Antibody Fv variants against a hemerythrin-like protein from Chlamydiia

The target was a hemerythrin-like domain-containing protein from Chlamydiia, possibly a single domain of it. The site lay almost entirely on helices, where many aspartates and glutamates were interspersed with hydrophobic side chains. Every structure and effect described here was predicted, and none rests on a binding measurement.

Target sequence: MLYDIRFEKAMEMLNTQLQQMKSELAEVEELTLKGDKRKMMNRMQRIYQQLEEMVERYSKSHEHDDFNSVCRMMEVLQPSFVLNYNEICYDRGLELLNKTLDEMAEELEELELMGLTGVKEEKLKLMEEIYEDLFSEVDNYAHSHDHEDFERALQKIEQQKPEFTLTYRSLRS

Starting Fv: VH: QVQLQQSGAELMKPGASVKISCKATGYTLTKRYTEWVKQRPGHGLEWIGEISPDNGRTNYNEKFKGKATFTADTSSNTAYMQLSSLTSEDSAVYYCARGRKYSPSAMGYWGQGTSVTVSS VL: DIKMTQSPSSMYASLGERVTITCKASQDVFGYVSWFQQKPGKSPKTLIYRATKLMDGVPSRFSGSGSGQDYSLTISSLEYEDMGIYYCLQDFRRPLTFGSGTKLEIK

In silico complex, binder last:
């Protein structure tokens, strides 16, 4: 009874880790990857397959040594899996963020040409502040390649771009 | 009106340092990246790096780290590139260009170029 | 680093001819490609940005196209003033990288 509870919790932990890796691998497998990015995906596939086989072995053996082996191997291989995933996703993430910045920049350039004054100029300055903040986050992501920086930039878009867009439409009219 | 005016040609000795200026008119320097590019005959164009408008942040091509140093003076609307420990390999025409930020173009406008000649 | 493989390295063409210059990136650059013209003794002049967008003041006979890794610059009807060296640039990833150039000569 106590042994069964510990085995079930151990399997739940391992399967949760595998499911996260499987989800990430499935995401990148839907891409048409070539060259170095294809090699990175192939490394992810090999890592996932190795860990899946080790979890399957533990699921049948119930041996503590098999559990310790898969946990140790996850600790060794998961950083490599994540690194390859981050590098594959970086180009897609950067494309999305750059397209957003490009749209905002074109809109700001249009408004600059209108020669706005007074209250309208103050609204344009607010739009510029939103753009500056997002640009800085995207520049950080472009430097780090870290998924956390991508998520931060995306969150700033969700929080601030609606106000930017509404203000743009107000000043354009 | 967007114009980038660079400092004049330089004749330098090996081991010296040179500082090239790039004065922007028609826009505020701090609102754009300033890009720096090297051109040698037979070697085409090489990106040296850029200086960011938000806090003077710099991004260098690894090939030029330790060779090039970027600064900017917002009061004069001027960017600078310093080249150190000059060798004959540094003899080239150097350009500044207006980079991305508030524009989707990486190098939409170019300075006229600054010739640096390093005599042996 | 992303390598931009530009071809041809040089070419001759007749006045009025359609001219196409190509750049192949070593990876997808998502349309972050610019094209420049450089005449002897002059700085580069930007013709095209974002693969397809024409800079103000550039004649409409110039156009850009492409996606993914493959990009091209087209001159629909060559004029004498179009002689010079043409460069592509990718600005998707740092370091920014140029193609090696294409020398375009008339006749």
């Amino acid at each position: 009874m106590l042994y069964d509870i510990r085995f079930e919790k151990a399997m739940e932990m391992l399967n949760t880790q595998l499911q996260q890796m499987k989800s990430e691998l499935a995401e990148v497998e839907e891409l048409t990857l070539k060259g170095d990015k294809r090699k990175m995906m192939n490394r992810m596939q090999r890592i996932y397959q190795q860990l899946e086989e080790m979890v399957e072995r533990y699921s049948k053996s119930h041996e503590h040594d098999d559990f310790n082996s898969v946990c140790r191997m996850m600790e060794v291989l998961q950083p490599s899996f994540v690194l390859n995933y981050n590098e594959i996703c970086y180009d897609r993430g950067l494309e999305l963020l750059n397209k957003t910045l490009d749209e905002m920049a074109e809109e700001l350039e249009e408004l600059e040409l209108m020669g706005l004054t007074g209250v309208k100029e103050e609204k344009l300055k607010l739009m510029e502040e939103i753009y500056e903040d997002l640009f800085s986050e995207v520049d950080n992501y472009a430097h780090s390649h870290d998924h956390e920086d991508f998520e931060r930039a995306l969150q700033k878009i969700e929080q601030q771009k609606p106000e930017f867009t509404l203000t743009y439409r107000s000043l354009r009219s | 009106q967007v114009q980038l005016q660079q400092s004049g040609a330089e004749l330098m000795k090996p081991g010296a340092s040179v500082k090239i200026s790039c004065k922007a008119t028609g826009y505020t320097l701090t609102k754009r990246y300033t890009e720096w590019v090297k051109q040698r005959p037979g070697h085409g164009l090489e990106w040296i790096g850029e200086i960011s408008p938000d806090n003077g942040r710099t991004n260098y091509n690894e090939k030029f780290k330790g060779k090039a140093t970027f600064t900017a003076d917002t009061s004069s609307n001027t960017a600078y590139m310093q080249l150190s420990s000059l060798t004959s390999e540094d003899s080239a025409v150097y350009y500044c260009a207006r980079g991305r930020k508030y524009s989707p173009s990486a190098m939409g406008y170019w300075g006229q170029g600054t010739s640096v000649t390093v005599s042996s | 680093d992303i390598k931009m493989t530009q071809s041809p390295s040089s070419m001759y063409a007749s006045l009025g001819e359609r001219v196409t210059i190509t750049c192949k990136a070593s990876q997808d650059v998502f349309g972050y490609v610019s094209w420049f013209q450089q005449k002897p003794g002059k700085s580069p002049k930007t013709l095209i940005y974002r693969a397809t967008k024409l800079m103000d003041g550039v004649p409409s006979r110039f156009s850009g196209s492409g996606s993914g890794q493959d990009y091209s610059l087209t001159i629909s009807s060559l004029e004498y003033e179009d002689m010079g060296i043409y460069y592509c640039l990718q600005d998707f990833r740092r370091p920014l990288t140029f193609g090696s150039g294409t020398k375009l000569e008339i006749k």

Binder residues carry the prefix H: or L: for the heavy or light chain, and unprefixed residues belong to the target. Numbering is sequential along each chain. Each variant was made from the incumbent, the best design up to that point, and compared with it.

1. H:Y102E + L:F30W underperformed the starting design in silico. H:Y102, in CDR-H3, had rested against L108, E128, Y131 and E132, hydrogen bonding to Y131 through its backbone and also to E132. The glutamate still touched Y131 but brought a negative charge close to E112, E128 and E132, and neighboring H:K101 lost its salt bridge to E132. In CDR-L1, L:F30 had covered D91 and E95, whereas tryptophan met only E95. Charge repulsion was a likely cost, though the two changes were not separated.

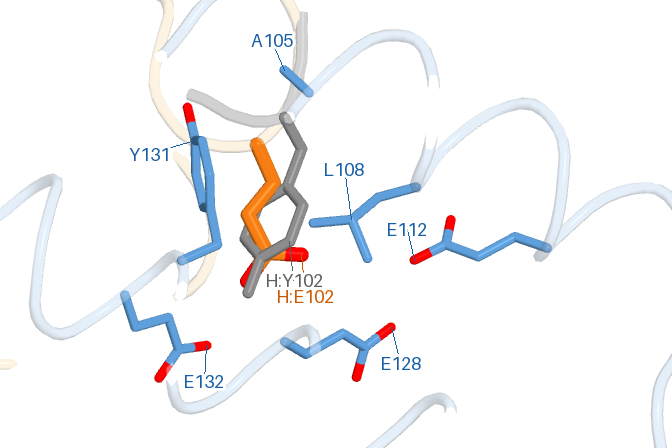
H:Y102E with L108, E112, E128, Y131 and E132, showing the old side chain in gray, the new one in orange and target residues in blue. Only one of the repeated predictions is pictured each time, with dashes for its possible hydrogen bonds; the text counts only contacts that most of the models share.

2. L:K53R performed about as well in silico as the incumbent and was not adopted. Lysine and arginine at this CDR-L2 position both formed a salt bridge with E106, suggesting that either positive side chain could serve this glutamate.

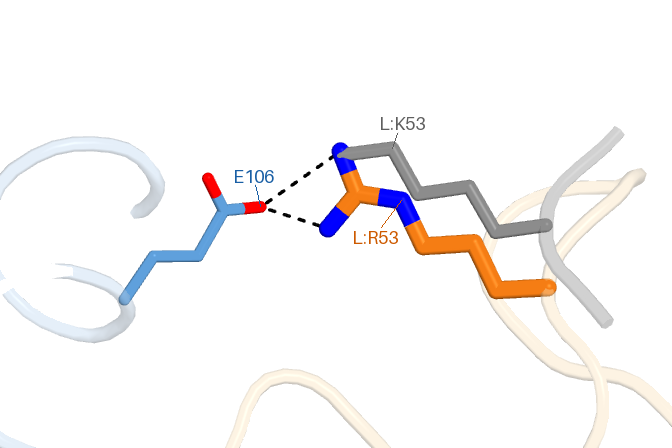
L:K53R beside target residue E106.

3. With L:F92I, the variant underperformed in silico. The phenylalanine in CDR-L3 had lain across D91, L94 and E95, while isoleucine reached only L94. A new salt bridge from H:R100 to D102 and a hydrogen bond from L:Y32 to the K99 backbone did not compensate. Hydrophobicity alone seemed insufficient here, probably because a broad ring can cover the aliphatic parts of the acidic side chains as well as the leucine.

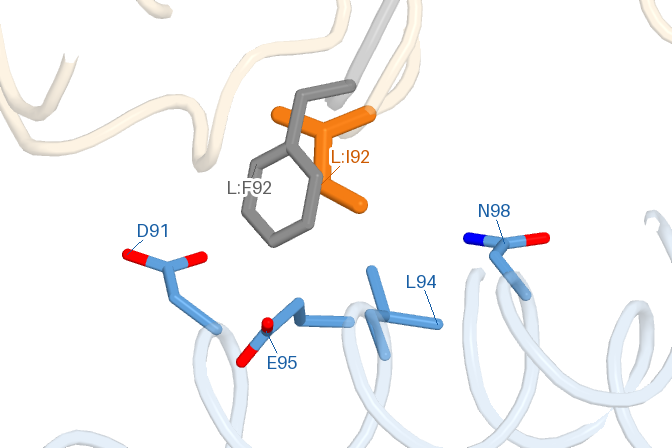
L:F92I with D91, L94, E95 and N98.

4. L:R93F came out roughly level with the incumbent in silico and was not kept. This CDR-L3 arginine had formed salt bridges with E87 and D91 and leaned on Y90, but it also sat near the positive K37. Phenylalanine gave up the salt bridges and settled against Y90 and D91, while L:Q27 and L:F92 lost their contacts with D91. Ring packing and relief from K37 may have offset these losses.

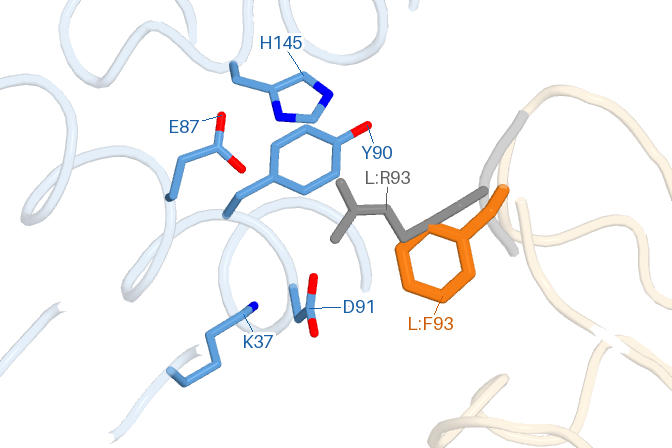
L:R93F among K37, E87, Y90, D91 and H145.

5. The pair H:Y33D + L:F30S underperformed in silico. H:Y33, in CDR-H1, had contacted F135 and hydrogen bonded to D139. Aspartate only grazed F135 and lost that bond, and the negative H:E50 now lay close to D139. Serine at L:30 kept contact with E95 but not D91. Either lost ring could have been responsible, as could the added negative charge facing an acidic surface.

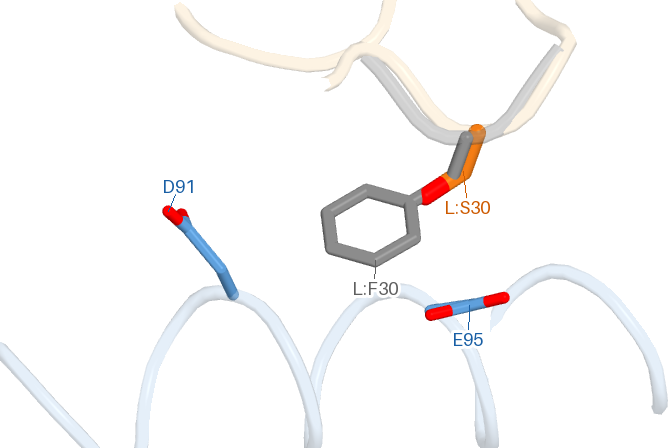
L:F30S with D91 and E95.

6. L:F30L underperformed the incumbent by a wide margin in silico. The phenylalanine had lain against D91 and E95, but with leucine the complex could not be modelled with confidence, so its new contacts were unknown. This single change showed that the position was sensitive. The contacts did not explain why leucine fared so badly when the variant containing the smaller serine had lost less.

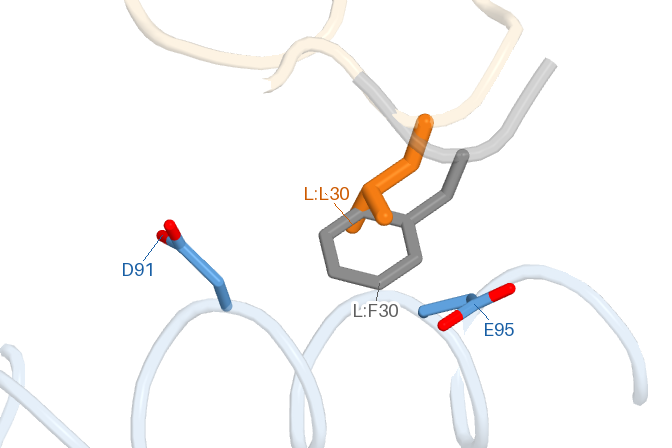
L:F30L next to D91 and E95.

7. Combining L:R50P + L:R93E gave a variant that underperformed severely in silico. No reliable binding arrangement emerged. L:R50, in CDR-L2, had paired with D102, and L:R93 with E87 and D91. Proline could have distorted its loop, and glutamate could have repelled the acids that arginine had attracted. Since phenylalanine had been tolerated at L:93, losing that arginine was unlikely to be the whole explanation.

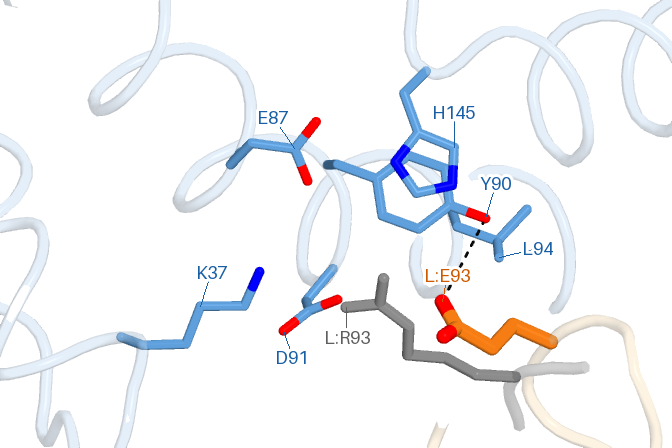
L:R93E with K37, E87, Y90, D91 and L94.

8. H:K101I + L:F92N heavily underperformed the incumbent in silico. The placement of the Fv became too uncertain for contacts to be read. The changes removed a CDR-H3 lysine that had paired with E132 and touched F135, along with the ring spanning D91, L94 and E95. A small polar asparagine would be expected to cover that patch poorly, in keeping with variant 3, but its share of the loss was unknown.

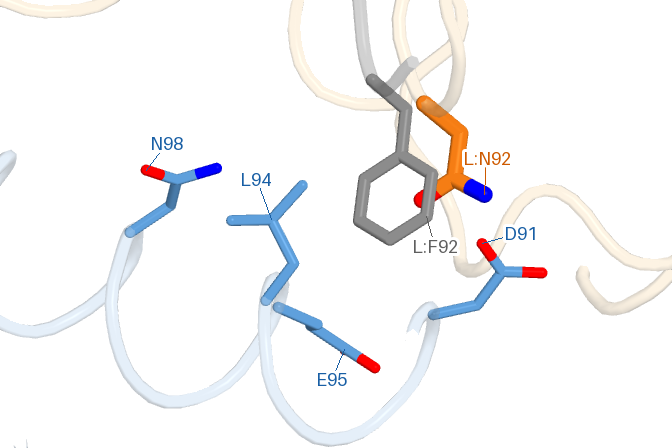
L:F92N with D91, L94, E95 and N98.

9. H:T28R + H:S103P outperformed the starting design in silico and became the incumbent. Neither threonine nor arginine at H:28, in CDR-H1, held a persistent target contact. In CDR-H3, H:S103 had brushed A105, and the proline brushed E109 instead. Their neighbors rearranged: H:K101 took over the backbone hydrogen bond to Y131 from H:Y102, which gained contact with A105. H:Y33 shifted its packing from F135 to D139, and H:K31 lost its salt bridge to E128. Proline may have stiffened the loop in a useful shape, and arginine may have added long-range attraction to the acidic site, but neither was tested alone.

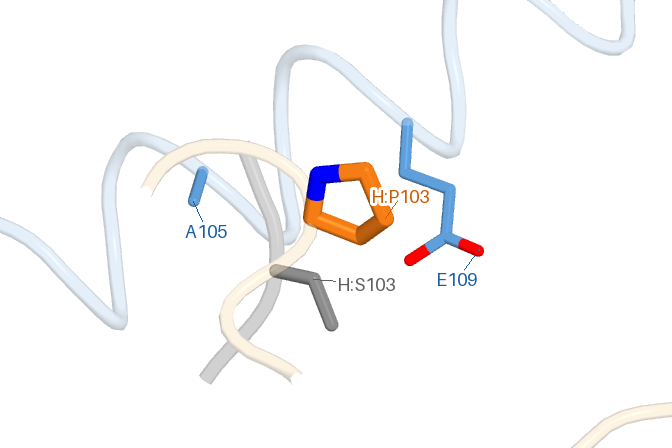
H:S103P with A105 and E109.

10. Tried on the new incumbent, L:K53R again made no appreciable difference in silico. Arginine reproduced the salt bridge to E106, so the heavy-chain changes had apparently created no preference between the two bases. The lysine stayed.

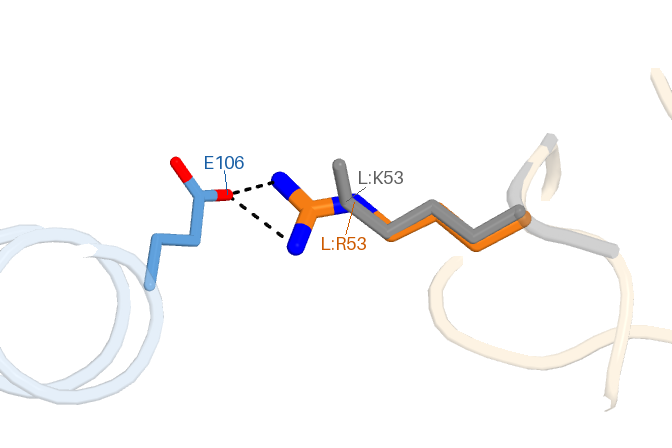
L:K53R and its target neighbor E106.

11. In silico, H:R57K + H:K101I underperformed the incumbent. In CDR-H2, lysine preserved the salt bridge of H:R57 to D139 and its hydrogen bond to N140, but not its packing against H143. H:K101 had contacted Y131 and F135, with a backbone hydrogen bond to the former, whereas isoleucine made only a glancing contact with A105. The loss could have come from the missing guanidinium group at H:57, or from placing a short, branched, uncharged residue in a loop surrounded by glutamates.

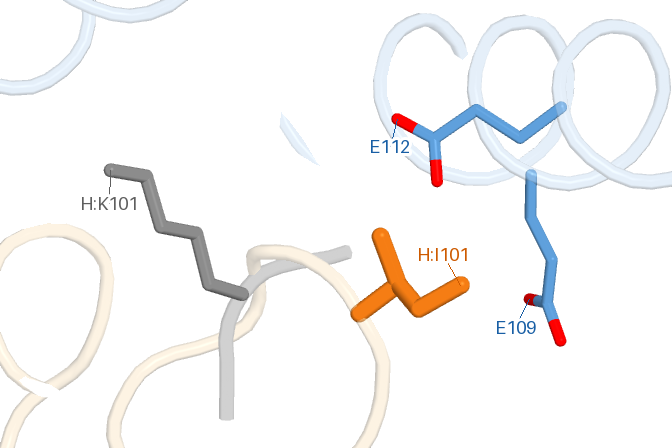
H:K101I with E109 and E112, the old binder laid onto the new pose.

12. The variant carrying H:Y33H + L:R93H underperformed in silico. Histidine at H:33 kept the hydrogen bond to D139 without the packing that tyrosine had supplied. At L:93, histidine scarcely reached D91, retaining neither the salt bridges of arginine nor the Y90 contact that both arginine and phenylalanine had made. CDR-H3 gained salt bridges to E109, E112 and E128, but H:K101 left Y131 and H:N59 lost its hydrogen bond to H143. Reduced packing at either changed position was a plausible cause.

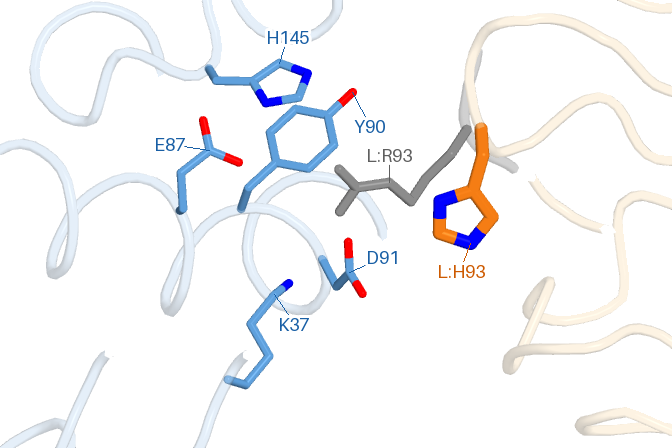
L:R93H among K37, E87, Y90, D91 and H145.

13. H:L29Y outperformed the incumbent in silico and replaced it, joining H:T28R + H:S103P. Neither leucine nor tyrosine at this CDR-H1 position made a lasting contact with the target. Elsewhere, salt bridges formed from H:R32 to E132, H:R100 to E109 and H:K101 to E112, as H:K101 moved off Y131 and F135. The larger side chain may have reshaped the loop and repositioned these basic residues. Similar CDR-H3 salt bridges had appeared in variant 12, however, so they were probably not the full explanation.

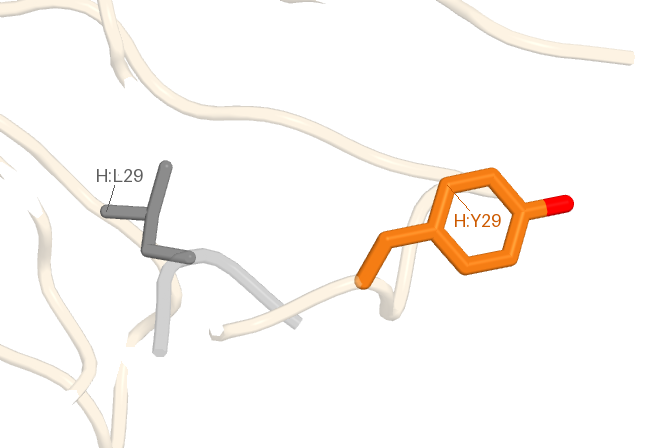
H:L29Y with the old binder laid onto the new pose and no target residue near enough to be drawn.

14. H:R57S + H:Y102N underperformed by a large margin in silico. H:R57 had engaged both the side chain and backbone of D139, along with N140 and H143, and serine held none of them. H:Y102 had by now nestled among A105, L108, E109, E112 and Y131, of which asparagine kept only A105. The salt bridge from H:R100 to E109 also disappeared. Both short replacements seemed unable to span their patches, although the cost could not be divided between them.

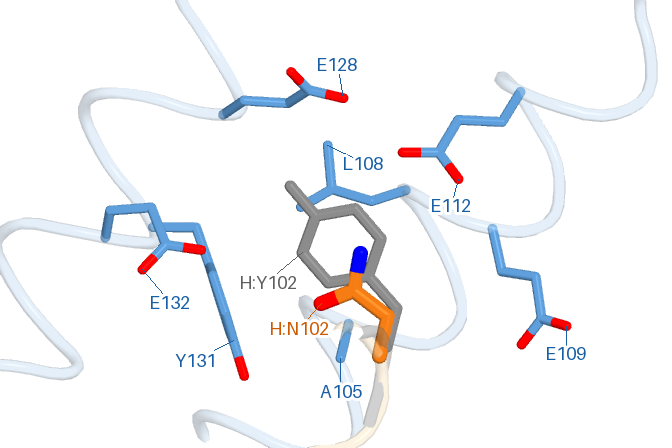
H:Y102N with A105, L108, E109, E112 and Y131.

15. The single change L:Y32D underperformed the incumbent in silico. This CDR-L1 tyrosine had lain along N98 and K99 and hydrogen bonded to D102. Aspartate only skimmed N98, and the backbone hydrogen bond from L:F30 to K99 was lost too. The position appeared to need the reach and surface of the ring, and an acid would be a poor partner for D102.

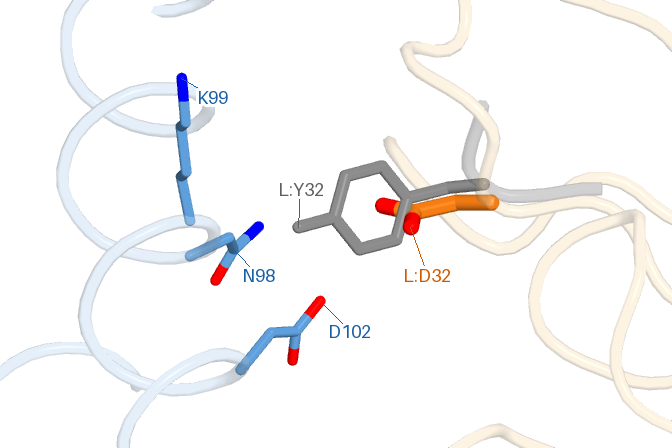
L:Y32D with N98, K99 and D102.

16. L:R50Y roughly matched the incumbent in silico and was not carried forward. In place of the salt bridge from arginine to D102, tyrosine rested against D102 and hydrogen bonded to both it and K99. L:Y32 also gained packing on D102. Together these contacts apparently made up for the missing charge.

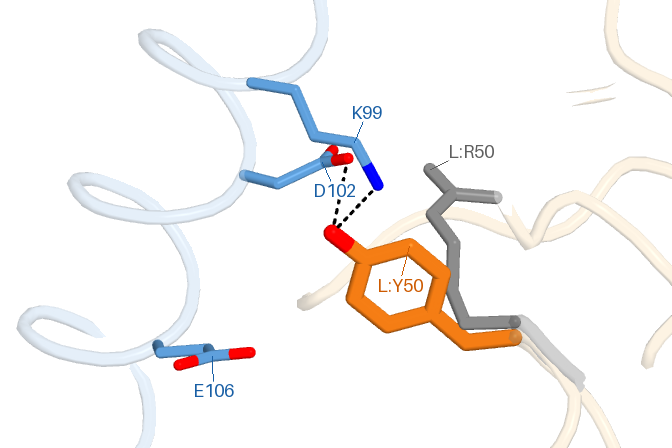
L:R50Y with K99, D102 and E106.

The best design overall was variant 13, which carried H:T28R + H:L29Y + H:S103P. It outperformed the starting Fv by a wide margin in silico, and its interface was predicted with confidence.

Final Fv: VH: QVQLQQSGAELMKPGASVKISCKATGYRYTKRYTEWVKQRPGHGLEWIGEISPDNGRTNYNEKFKGKATFTADTSSNTAYMQLSSLTSEDSAVYYCARGRKYPPSAMGYWGQGTSVTVSS VL: DIKMTQSPSSMYASLGERVTITCKASQDVFGYVSWFQQKPGKSPKTLIYRATKLMDGVPSRFSGSGSGQDYSLTISSLEYEDMGIYYCLQDFRRPLTFGSGTKLEIK

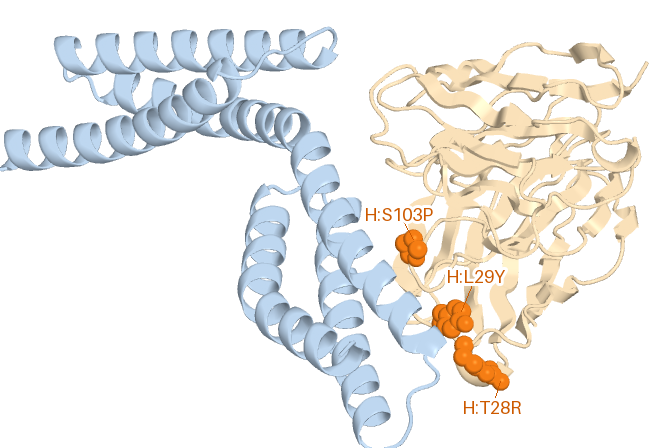
The whole final complex, with the target in pale blue, the binder in pale orange and side chains that differ from the start as orange spheres.

For this target, the predictions favored large aromatic side chains lying on the helices, with basic residues reaching the surrounding acids. Single changes gave the firmest support to phenylalanine at L:30 beside E95, phenylalanine at L:92 across D91, L94 and E95, and tyrosine at L:32 along N98, K99 and D102. Paired changes also pointed, less certainly, to keeping H:Y102 against L108 and Y131, H:Y33 and H:R57 at D139, and H:K101 near the glutamates.

There was more freedom at L:53, which took lysine or arginine, at L:50, which took arginine or tyrosine, and at L:93, which took arginine or phenylalanine. The predicted gains came from CDR-H1 and CDR-H3 positions with little or no direct target contact, suggesting that loop shape mattered. The predictions argued against shrinking the contacting aromatics, even to other hydrophobic residues, and against adding aspartate or glutamate opposite this acidic surface.